A binder for this site must cover a stretch of helical surface where nonpolar side chains lie among polar and charged ones. The chemical problem is to bury the greasy parts without crowding them or stranding a polar group away from water. The target is an Rrf2 family transcriptional regulator from Streptococcus, and the binder is a three-helix miniprotein of 73 residues. All structures and effects described here come from a structural model, so they are plausible predictions that no experiment has verified.

Target sequence: MQISNRFSIGVHILVLVALQEEAEILTSEGLAASVGVNPVIVRKVMSQLRQAQLIQTRQGLAGIELGREPAAISLFDIYQATGGIGADKLFRYHDAPNPQCEVGRTIHGVLDHHLQEVQAAMEAPLKQQSLADILKTSQEKQKG

Starting binder: DEERREFLKEALSIMAILIMALLDSGSSERNRAQARTLFRAFKYAYEELKRFGDPDAKEFEEFLREFEAALSN

A model of the two together, with the target as the first chain:
């Protein structure tokens, strides 16, 4: 089963880094093979995660580690780091100070009422779930 | 339409991960309520993606079935 968007790729990469996978796997080509996507996409996502300080390179080795403890990395942090189209605008839409402006109207034209409810439903759980919670799920599957 | 499909696929992936995490983190009443709310949104987004005829909708079909079984009650 393939997960192809940048958020899911970011989560997958962070899980592999947190599990301290072998150095060969934690390269852009090794990660691409593990995730099942193009290495160019992996490099972009890794750059995004590094810019957000969710990963950092280790000197002299295979060289990627988490920039924070897994419990301190919210899924919202990952979503912001991997930046879907309009990620900040999607979550800021409800806080727009002037809904009459052209930007607010454009967002309304793209997101209907139901999509706005989808966006609102995701925000709290994204902020409340952490990489640590995801790791519990992943470790259970690897035991199987 | 392209932006809508990309949003739907992104949202489906996020919601699938969230629902799985909430279900695995125990039987907390808050977690189950959040999972049910997310499942309603997930189902809507899945049906919209299918209406576009996007072949990637198939990748979420198993998640839909699993979540329905876990949360339909």
């Amino acid at each position: 089963m393939q997960i192809s968007n940048r958020f899911s790729i970011g989560v997958h990469i962070l899980v592999l880094v947190a599990l301290q996978e072998e150095a060969e796997i934690l390269t852009s080509e090794g990660l691409a093979a593990s995730v099942g996507v193009n290495p160019v996409i992996v490099r972009k996502v890794m750059s995004q995660l590094r810019q957000a300080q969710l990963i950092q390179t280790r000197q002299g080795l295979a060289g990627i580690e988490l920039g924070r403890e897994p419990a301190a990395i919210s899924l919202f942090d990952i979503y912001q780091a991997t930046g879907g189209i309009g990620a900040d605008k999607l979550f800021r839409y409800h806080d727009a100070p002037n809904p009459q402006c052209e930007v607010g109207r454009t967002i309304h034209g793209v997101l209907d009422h139901h999509l706005q409810e989808v966006q609102a439903a995701m925000e709290a759980p994204l902020k409340q779930q952490s990489l640590a919670d995801i790791l519990k799920t992943s470790q259970e599957k690897q035991k199987g | 339409d392209e932006e809508r499909r990309e949003f739907l696929k992104e949202a489906l992936s996020i919601m699938a991960i969230l629902i799985m995490a909430l279900l695995d983190s125990g039987s907390s009443e808050r977690n189950r309520a959040q999972a049910r709310t997310l499942f309603r949104a997930f189902k809507y987004a899945y049906e919209e993606l299918k209406r576009f005829g996007d072949p990637d909708a198939k990748e979420f079909e198993e998640f839909l079935r699993e979540f329905e079984a876990a949360l339909s009650n």

Each candidate is made from the best design so far, called the reference, and compared with it. Substitutions always refer to the binder.

What happens when A11W in helix 1 is combined with L38W in helix 2? Predicted affinity decreases sharply. In the reference, binder Ala11 rests against target Met122, and binder Leu38 covers target Ala121, Met122 and Pro125. With the tryptophans, the model cannot place the binder reliably. Two bulky rings aimed at the same patch probably crowd it, though neither can be blamed individually.

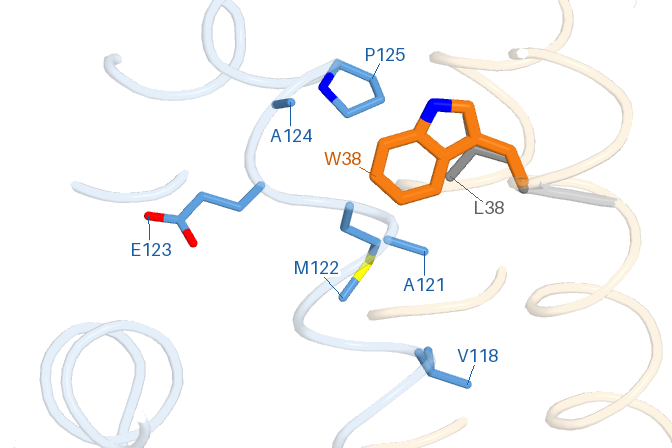
L38W, with the candidate laid onto the earlier pose, is shown near target Ala121, Met122 and Pro125, with the old side chain gray, the new one orange and target residues blue. The close-ups each come from a single predicted structure, whose polar contacts are dashed; the discussion ignores those that don't recur across predictions.

How does the binder fare with L18R and D24E, both in helix 1? Its predicted affinity decreases. Binder Leu18 lies against target Pro125, Leu126 and Gln129, while binder Asp24 hydrogen-bonds to target Thr137. The candidate has no dependable bound structure to inspect. A long, charged arginine may suit the largely nonpolar site poorly, but the longer acid at position 24 could also contribute.

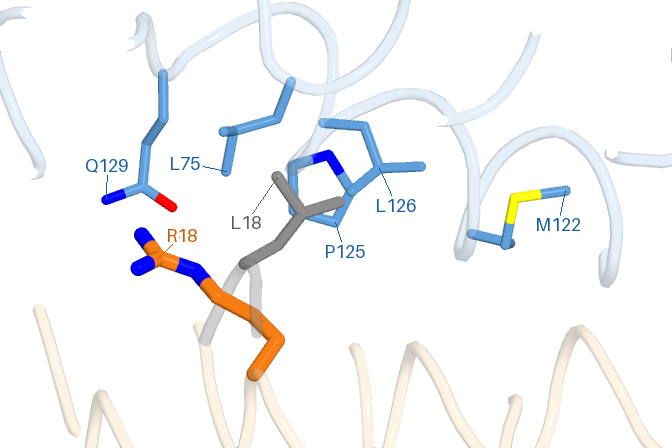
L18R is shown with target Leu75, Met122, Pro125, Leu126 and Gln129.

What follows from shortening two helix 1 side chains with E10D and I14V? Predicted affinity stays about the same, and the reference is retained. Valine reaches the same target residues as isoleucine: Phe7, Tyr79, Met122 and Leu126. Binder Glu10 only grazes the target here, whereas Asp10 hydrogen-bonds to target Asn5, and binder Ser13 loses its own bond to that residue. Preserved packing and an exchange of hydrogen bonds may explain the even result.

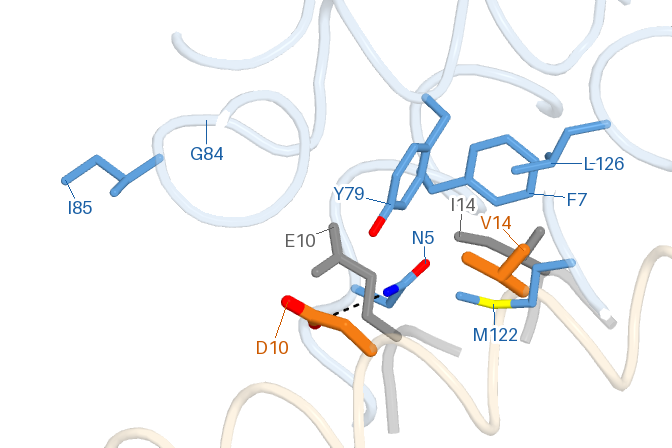
I14V and E10D are shown among target Asn5, Phe7, Tyr79, Ile85, Met122 and Leu126.

What is the effect of A21L and S25Q, toward the end of helix 1? Predicted affinity increases, and this candidate becomes the reference. Binder Ala21 scarcely reaches the target, but leucine settles against target Gln129, Asp133 and Ile134. Binder Ser25 has no lasting partner, whereas the longer glutamine hydrogen-bonds to target Gln129. Farther away, binder Arg4 gains contact with target Leu111. Both new side chains appear to span gaps, and their shares of the gain cannot be separated.

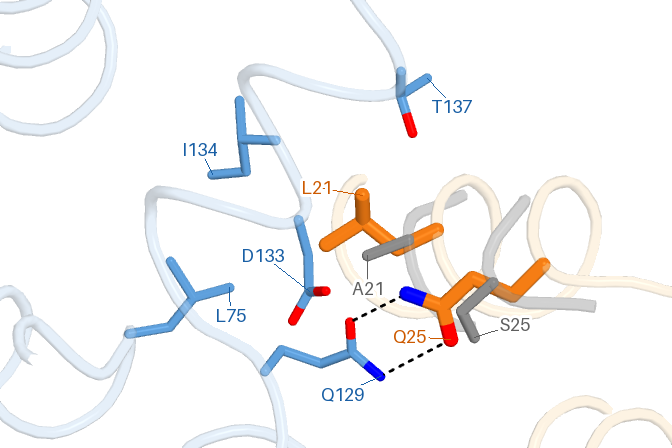
A21L and S25Q are shown beside target Gln129, Asp133, Ile134 and Thr137.

How does helix 1 respond to F7Y together with L18F? The result is a decrease in predicted affinity. Binder Phe7 nestles among target Leu90, Leu115 and Val118. Tyrosine keeps Leu115 but trades the others for target Ile85 and Gln119, hydrogen-bonding to Gln119 and to the backbone of Leu115 and Gln119. Binder Phe18 keeps target Leu126 and reaches Leu75, but gives up Pro125 and Gln129. Binder Ala11 also loses target Met122. The new bonds may not repay the disturbed packing, although either substitution could be responsible.

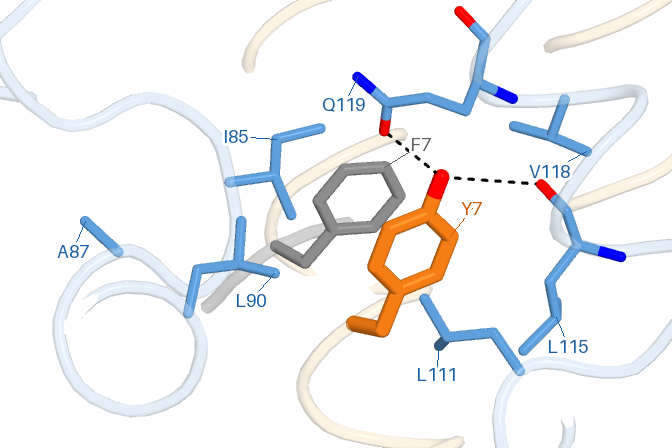
F7Y is shown with target Ile85, Leu90, Leu115, Val118 and Gln119.

Where does S13M, in the middle of helix 1, leave the design? Predicted affinity is essentially unchanged, so the reference stands. The binder's serine hydrogen-bonds to target Asn5, while methionine instead leans on target Met1. A nonpolar contact seems to compensate for the lost polar one.

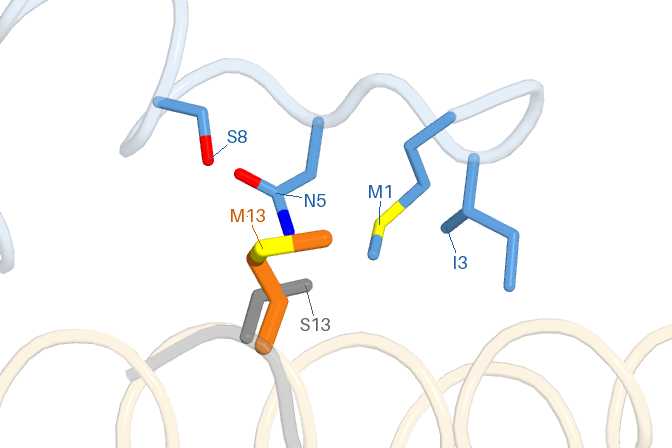
S13M is shown near target Met1, Ile3, Asn5 and Ser8.

What comes of pairing E10D with E47R in helix 2? There is no appreciable change in predicted affinity, and neither substitution is kept. Binder Glu10 now rests on target Asn5, whereas aspartate only brushes Asn5 and Ile85. Position 47 has no consistent target partner with either charge, which probably makes the reversal harmless. Elsewhere, binder Asp24 loses its bond to target Thr137 but also escapes the nearby negative charge of target Glu140.

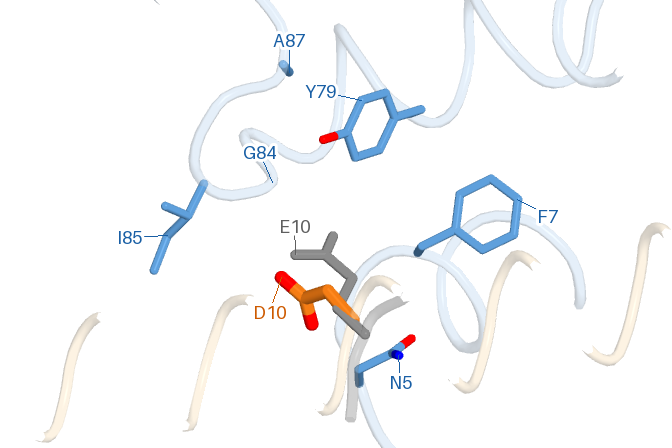
E10D is shown with target Asn5, Tyr79, Gly84 and Ile85.

What do D56E and A69R do in helix 3? They leave predicted affinity about level, and the reference remains. Neither position engages the target steadily before or after, which probably explains the tolerance. Binder Phe60 and Phe63 pick up contact with target Ile3, without evident benefit.

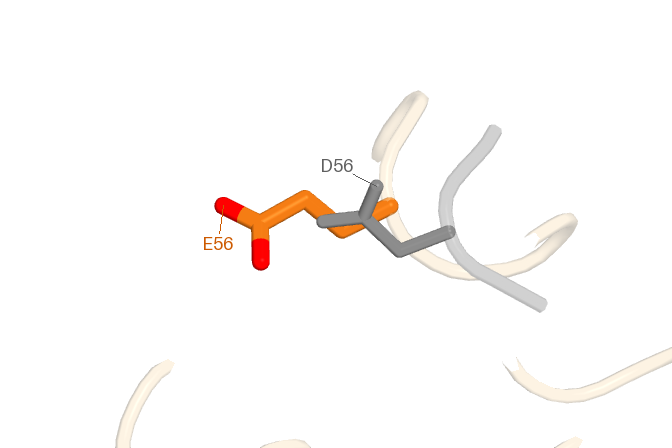
D56E is shown with no target residue close enough to be drawn.

What happens with L18W alone? Predicted affinity decreases steeply. The binder's leucine fits against target Pro125, Leu126 and Gln129, but with tryptophan no trustworthy binding arrangement emerges. This time the loss belongs to position 18. Tryptophan is hydrophobic too, so its size and rigid shape are the likely problem.

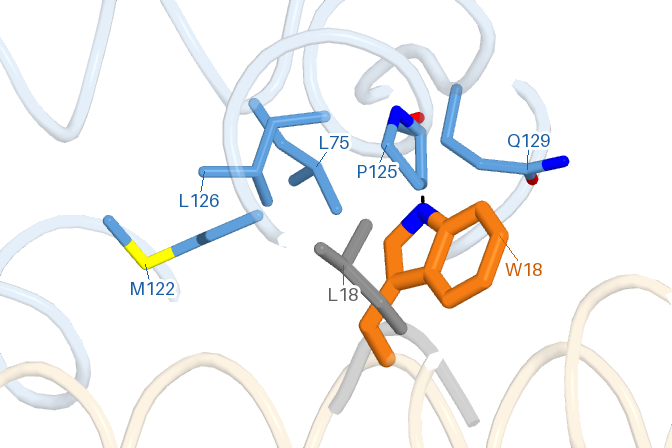
L18W is shown beside target Leu75, Met122, Pro125, Leu126 and Gln129.

How much do F60Y and L71A in helix 3 matter? Predicted affinity hardly moves, and the reference is unchanged. Neither the old nor the new side chains hold a persistent contact with the target, so adding a hydroxyl and trimming a leucine apparently leave the interface alone.

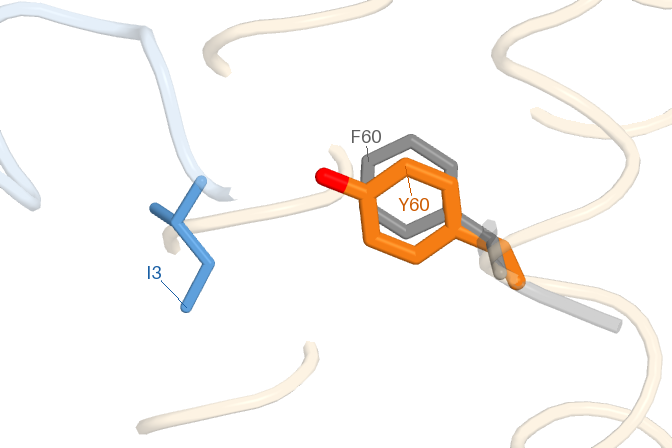
F60Y is shown near target Ile3.

What results from two beta-branched replacements, E10V and L38I? Predicted affinity decreases. Binder Val10 almost loses the contact that glutamate makes with target Asn5. Binder Ile38 keeps target Pro125 but lets go of Ala121 and Met122, and binder Leu18 loses target Gln129. Branching close to the backbone changes a side chain's reach and suits helices less well, which could matter at either position.

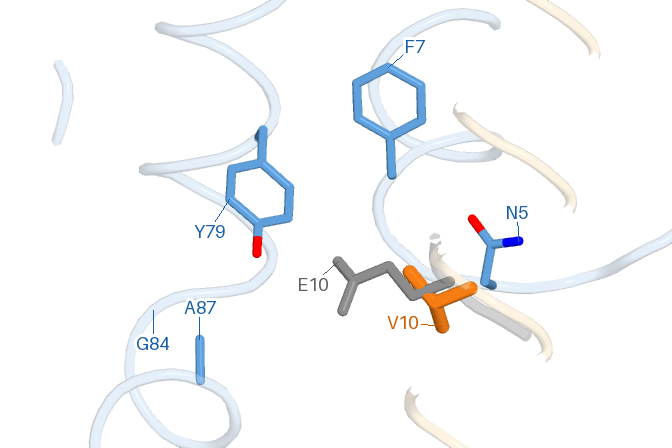
E10V is shown with target Asn5, Phe7, Tyr79 and Gly84.

And if the same positions receive E10M and L38Y? This pair produces a decrease in predicted affinity. Binder Met10 leaves target Asn5 for target Phe7 and Tyr79. Binder Tyr38 touches target Ala121 and Pro125 but misses Met122, while binder Leu18 loses target Leu126 and Gln129. Methionine's new nonpolar contacts may come at the price of a poorer fit nearby, though the two substitutions cannot be disentangled.

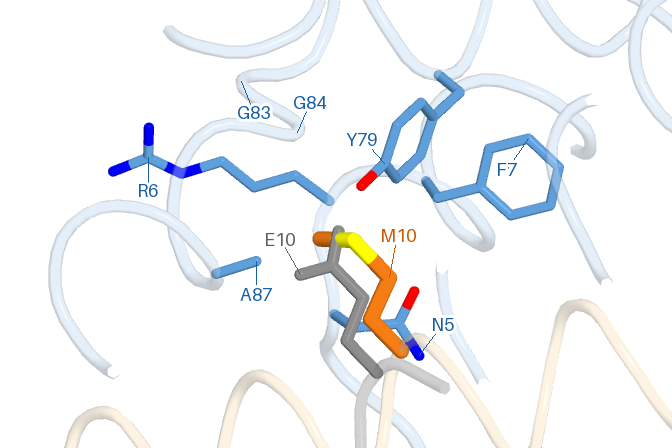
E10M is shown among target Asn5, Arg6, Phe7 and Tyr79.

What does E10H do by itself? Predicted affinity decreases. Histidine lies against target Asn5 just as glutamate does, so the local contacts do not explain the loss. At a distance, binder Asp24 loses its bond to target Thr137, but that also occurs with E10D and E47R at no overall cost. The glutamate's charge or flexibility may matter.

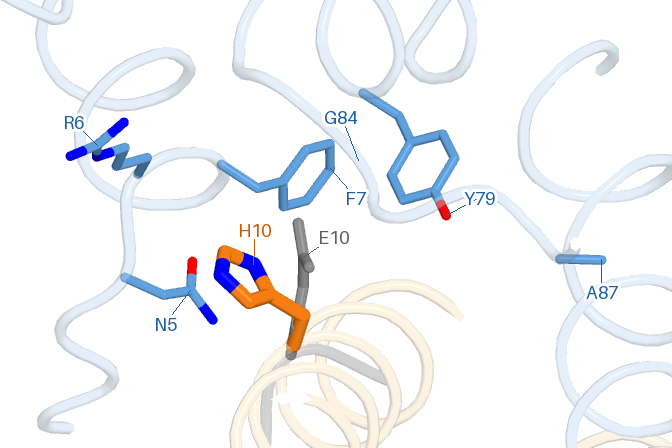
E10H is shown near target Asn5, Arg6, Phe7 and Tyr79.

What is the outcome of E3W, at the start of helix 1? Predicted affinity increases greatly, making this candidate the new reference. Binder Glu3 forms a salt bridge with target Lys89. Tryptophan gives up that pairing but still lies along Lys89, and spreads onto target Leu90, Asp112 and Leu115. In helix 2, binder Tyr44 gains target Val118 and binder Glu48 gains target Leu111, although binder Leu38 loses target Ala121. An exposed salt bridge is often worth little in water, and covering the leucines with a broad ring is probably worth much more.

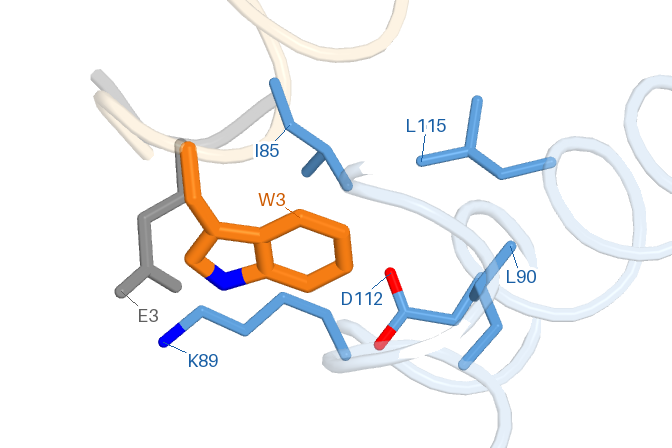
E3W is shown with target Ile85, Lys89, Leu90, Asp112 and Leu115.

How does E10D fare alone, with binder Trp3 in place? Here predicted affinity decreases. In this reference, binder Glu10 lies against target Gly84 and Ile85 and hydrogen-bonds to the Ile85 backbone. Aspartate still touches Ile85 but bonds to target Asn5 instead, and binder Phe7 loses contact with Ile85. The shorter acid probably cannot reach the backbone. The earlier references lack that bond, which may be why both pairs containing E10D are neutral.

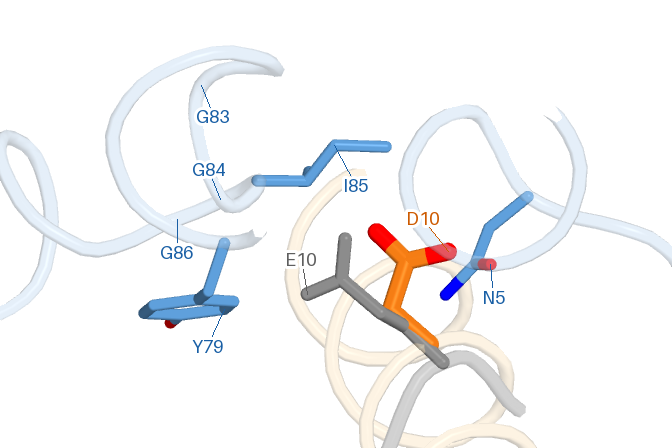
E10D is shown beside target Asn5, Gly84, Ile85 and Gly86.

What about L18F on its own? The decrease in predicted affinity is large. Phenylalanine keeps leucine's partners, target Pro125, Leu126 and Gln129, and adds target Leu75. Yet along helix 1, binder Glu10 loses its bond to the target Ile85 backbone, binder Ser13 its bond to target Asn5, and binder Met15 its contact with target Val118. Some contacts form elsewhere, but the ring seems to shift the helix out of its preferred seat. Together with the arginine and tryptophan results, this suggests little room for anything larger than leucine.

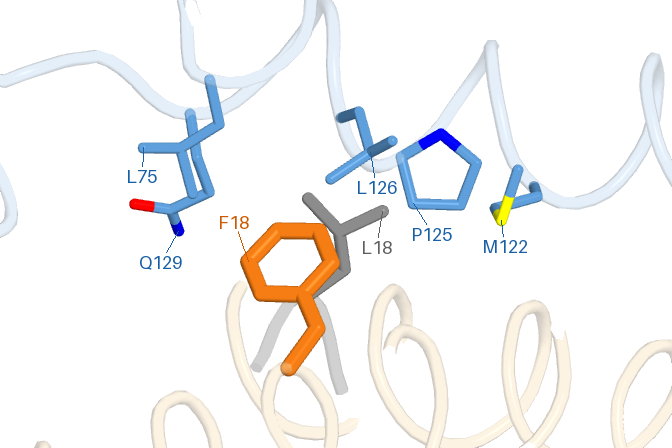
L18F is shown with target Leu75, Met122, Pro125, Leu126 and Gln129.

The best design overall carries E3W, A21L and S25Q. Its predicted affinity is far higher than that of the starting binder, and its interface is modelled with confidence.

Final binder: DEWRREFLKEALSIMAILIMLLLDQGSSERNRAQARTLFRAFKYAYEELKRFGDPDAKEFEEFLREFEAALSN

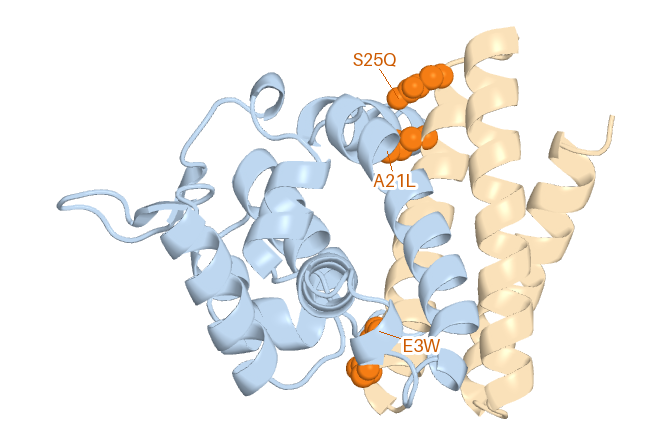
The whole final complex is shown with the target pale blue, the binder pale orange and the side chains at E3W, A21L and S25Q as orange spheres.

For this target, the predictions favor an interface carried mainly by binder helix 1. At its start, they favor a broad aromatic at position 3 over target Leu90 and Leu115, beside binder Phe7 and the salt bridge from binder Arg4 to target Asp112. Position 10 does best as a glutamate long enough to reach the target Ile85 backbone. The middle, around target Met122, Pro125 and Leu126, suits compact nonpolar side chains: alanine at 11, isoleucine or perhaps valine at 14, and leucine at 18 and at 38 in helix 2. Toward the end of helix 1, leucine at 21 and glutamine at 25 are favored together, reaching target Ile134 and Gln129. Position 13 accepts serine or methionine, and the positions tested away from the interface offer no gain.

The clearest things to avoid are aromatic rings at position 18 and histidine at 10, or aspartate there once Trp3 is present. Arginine at 18, tyrosine at 7, tryptophan at 11, valine or methionine at 10, and the replacements tried at 38 also look unfavorable, though each appears only alongside another substitution. Overall, the predictions favor added bulk where the ends of helix 1 leave target surface uncovered, and little change in the closely fitted middle.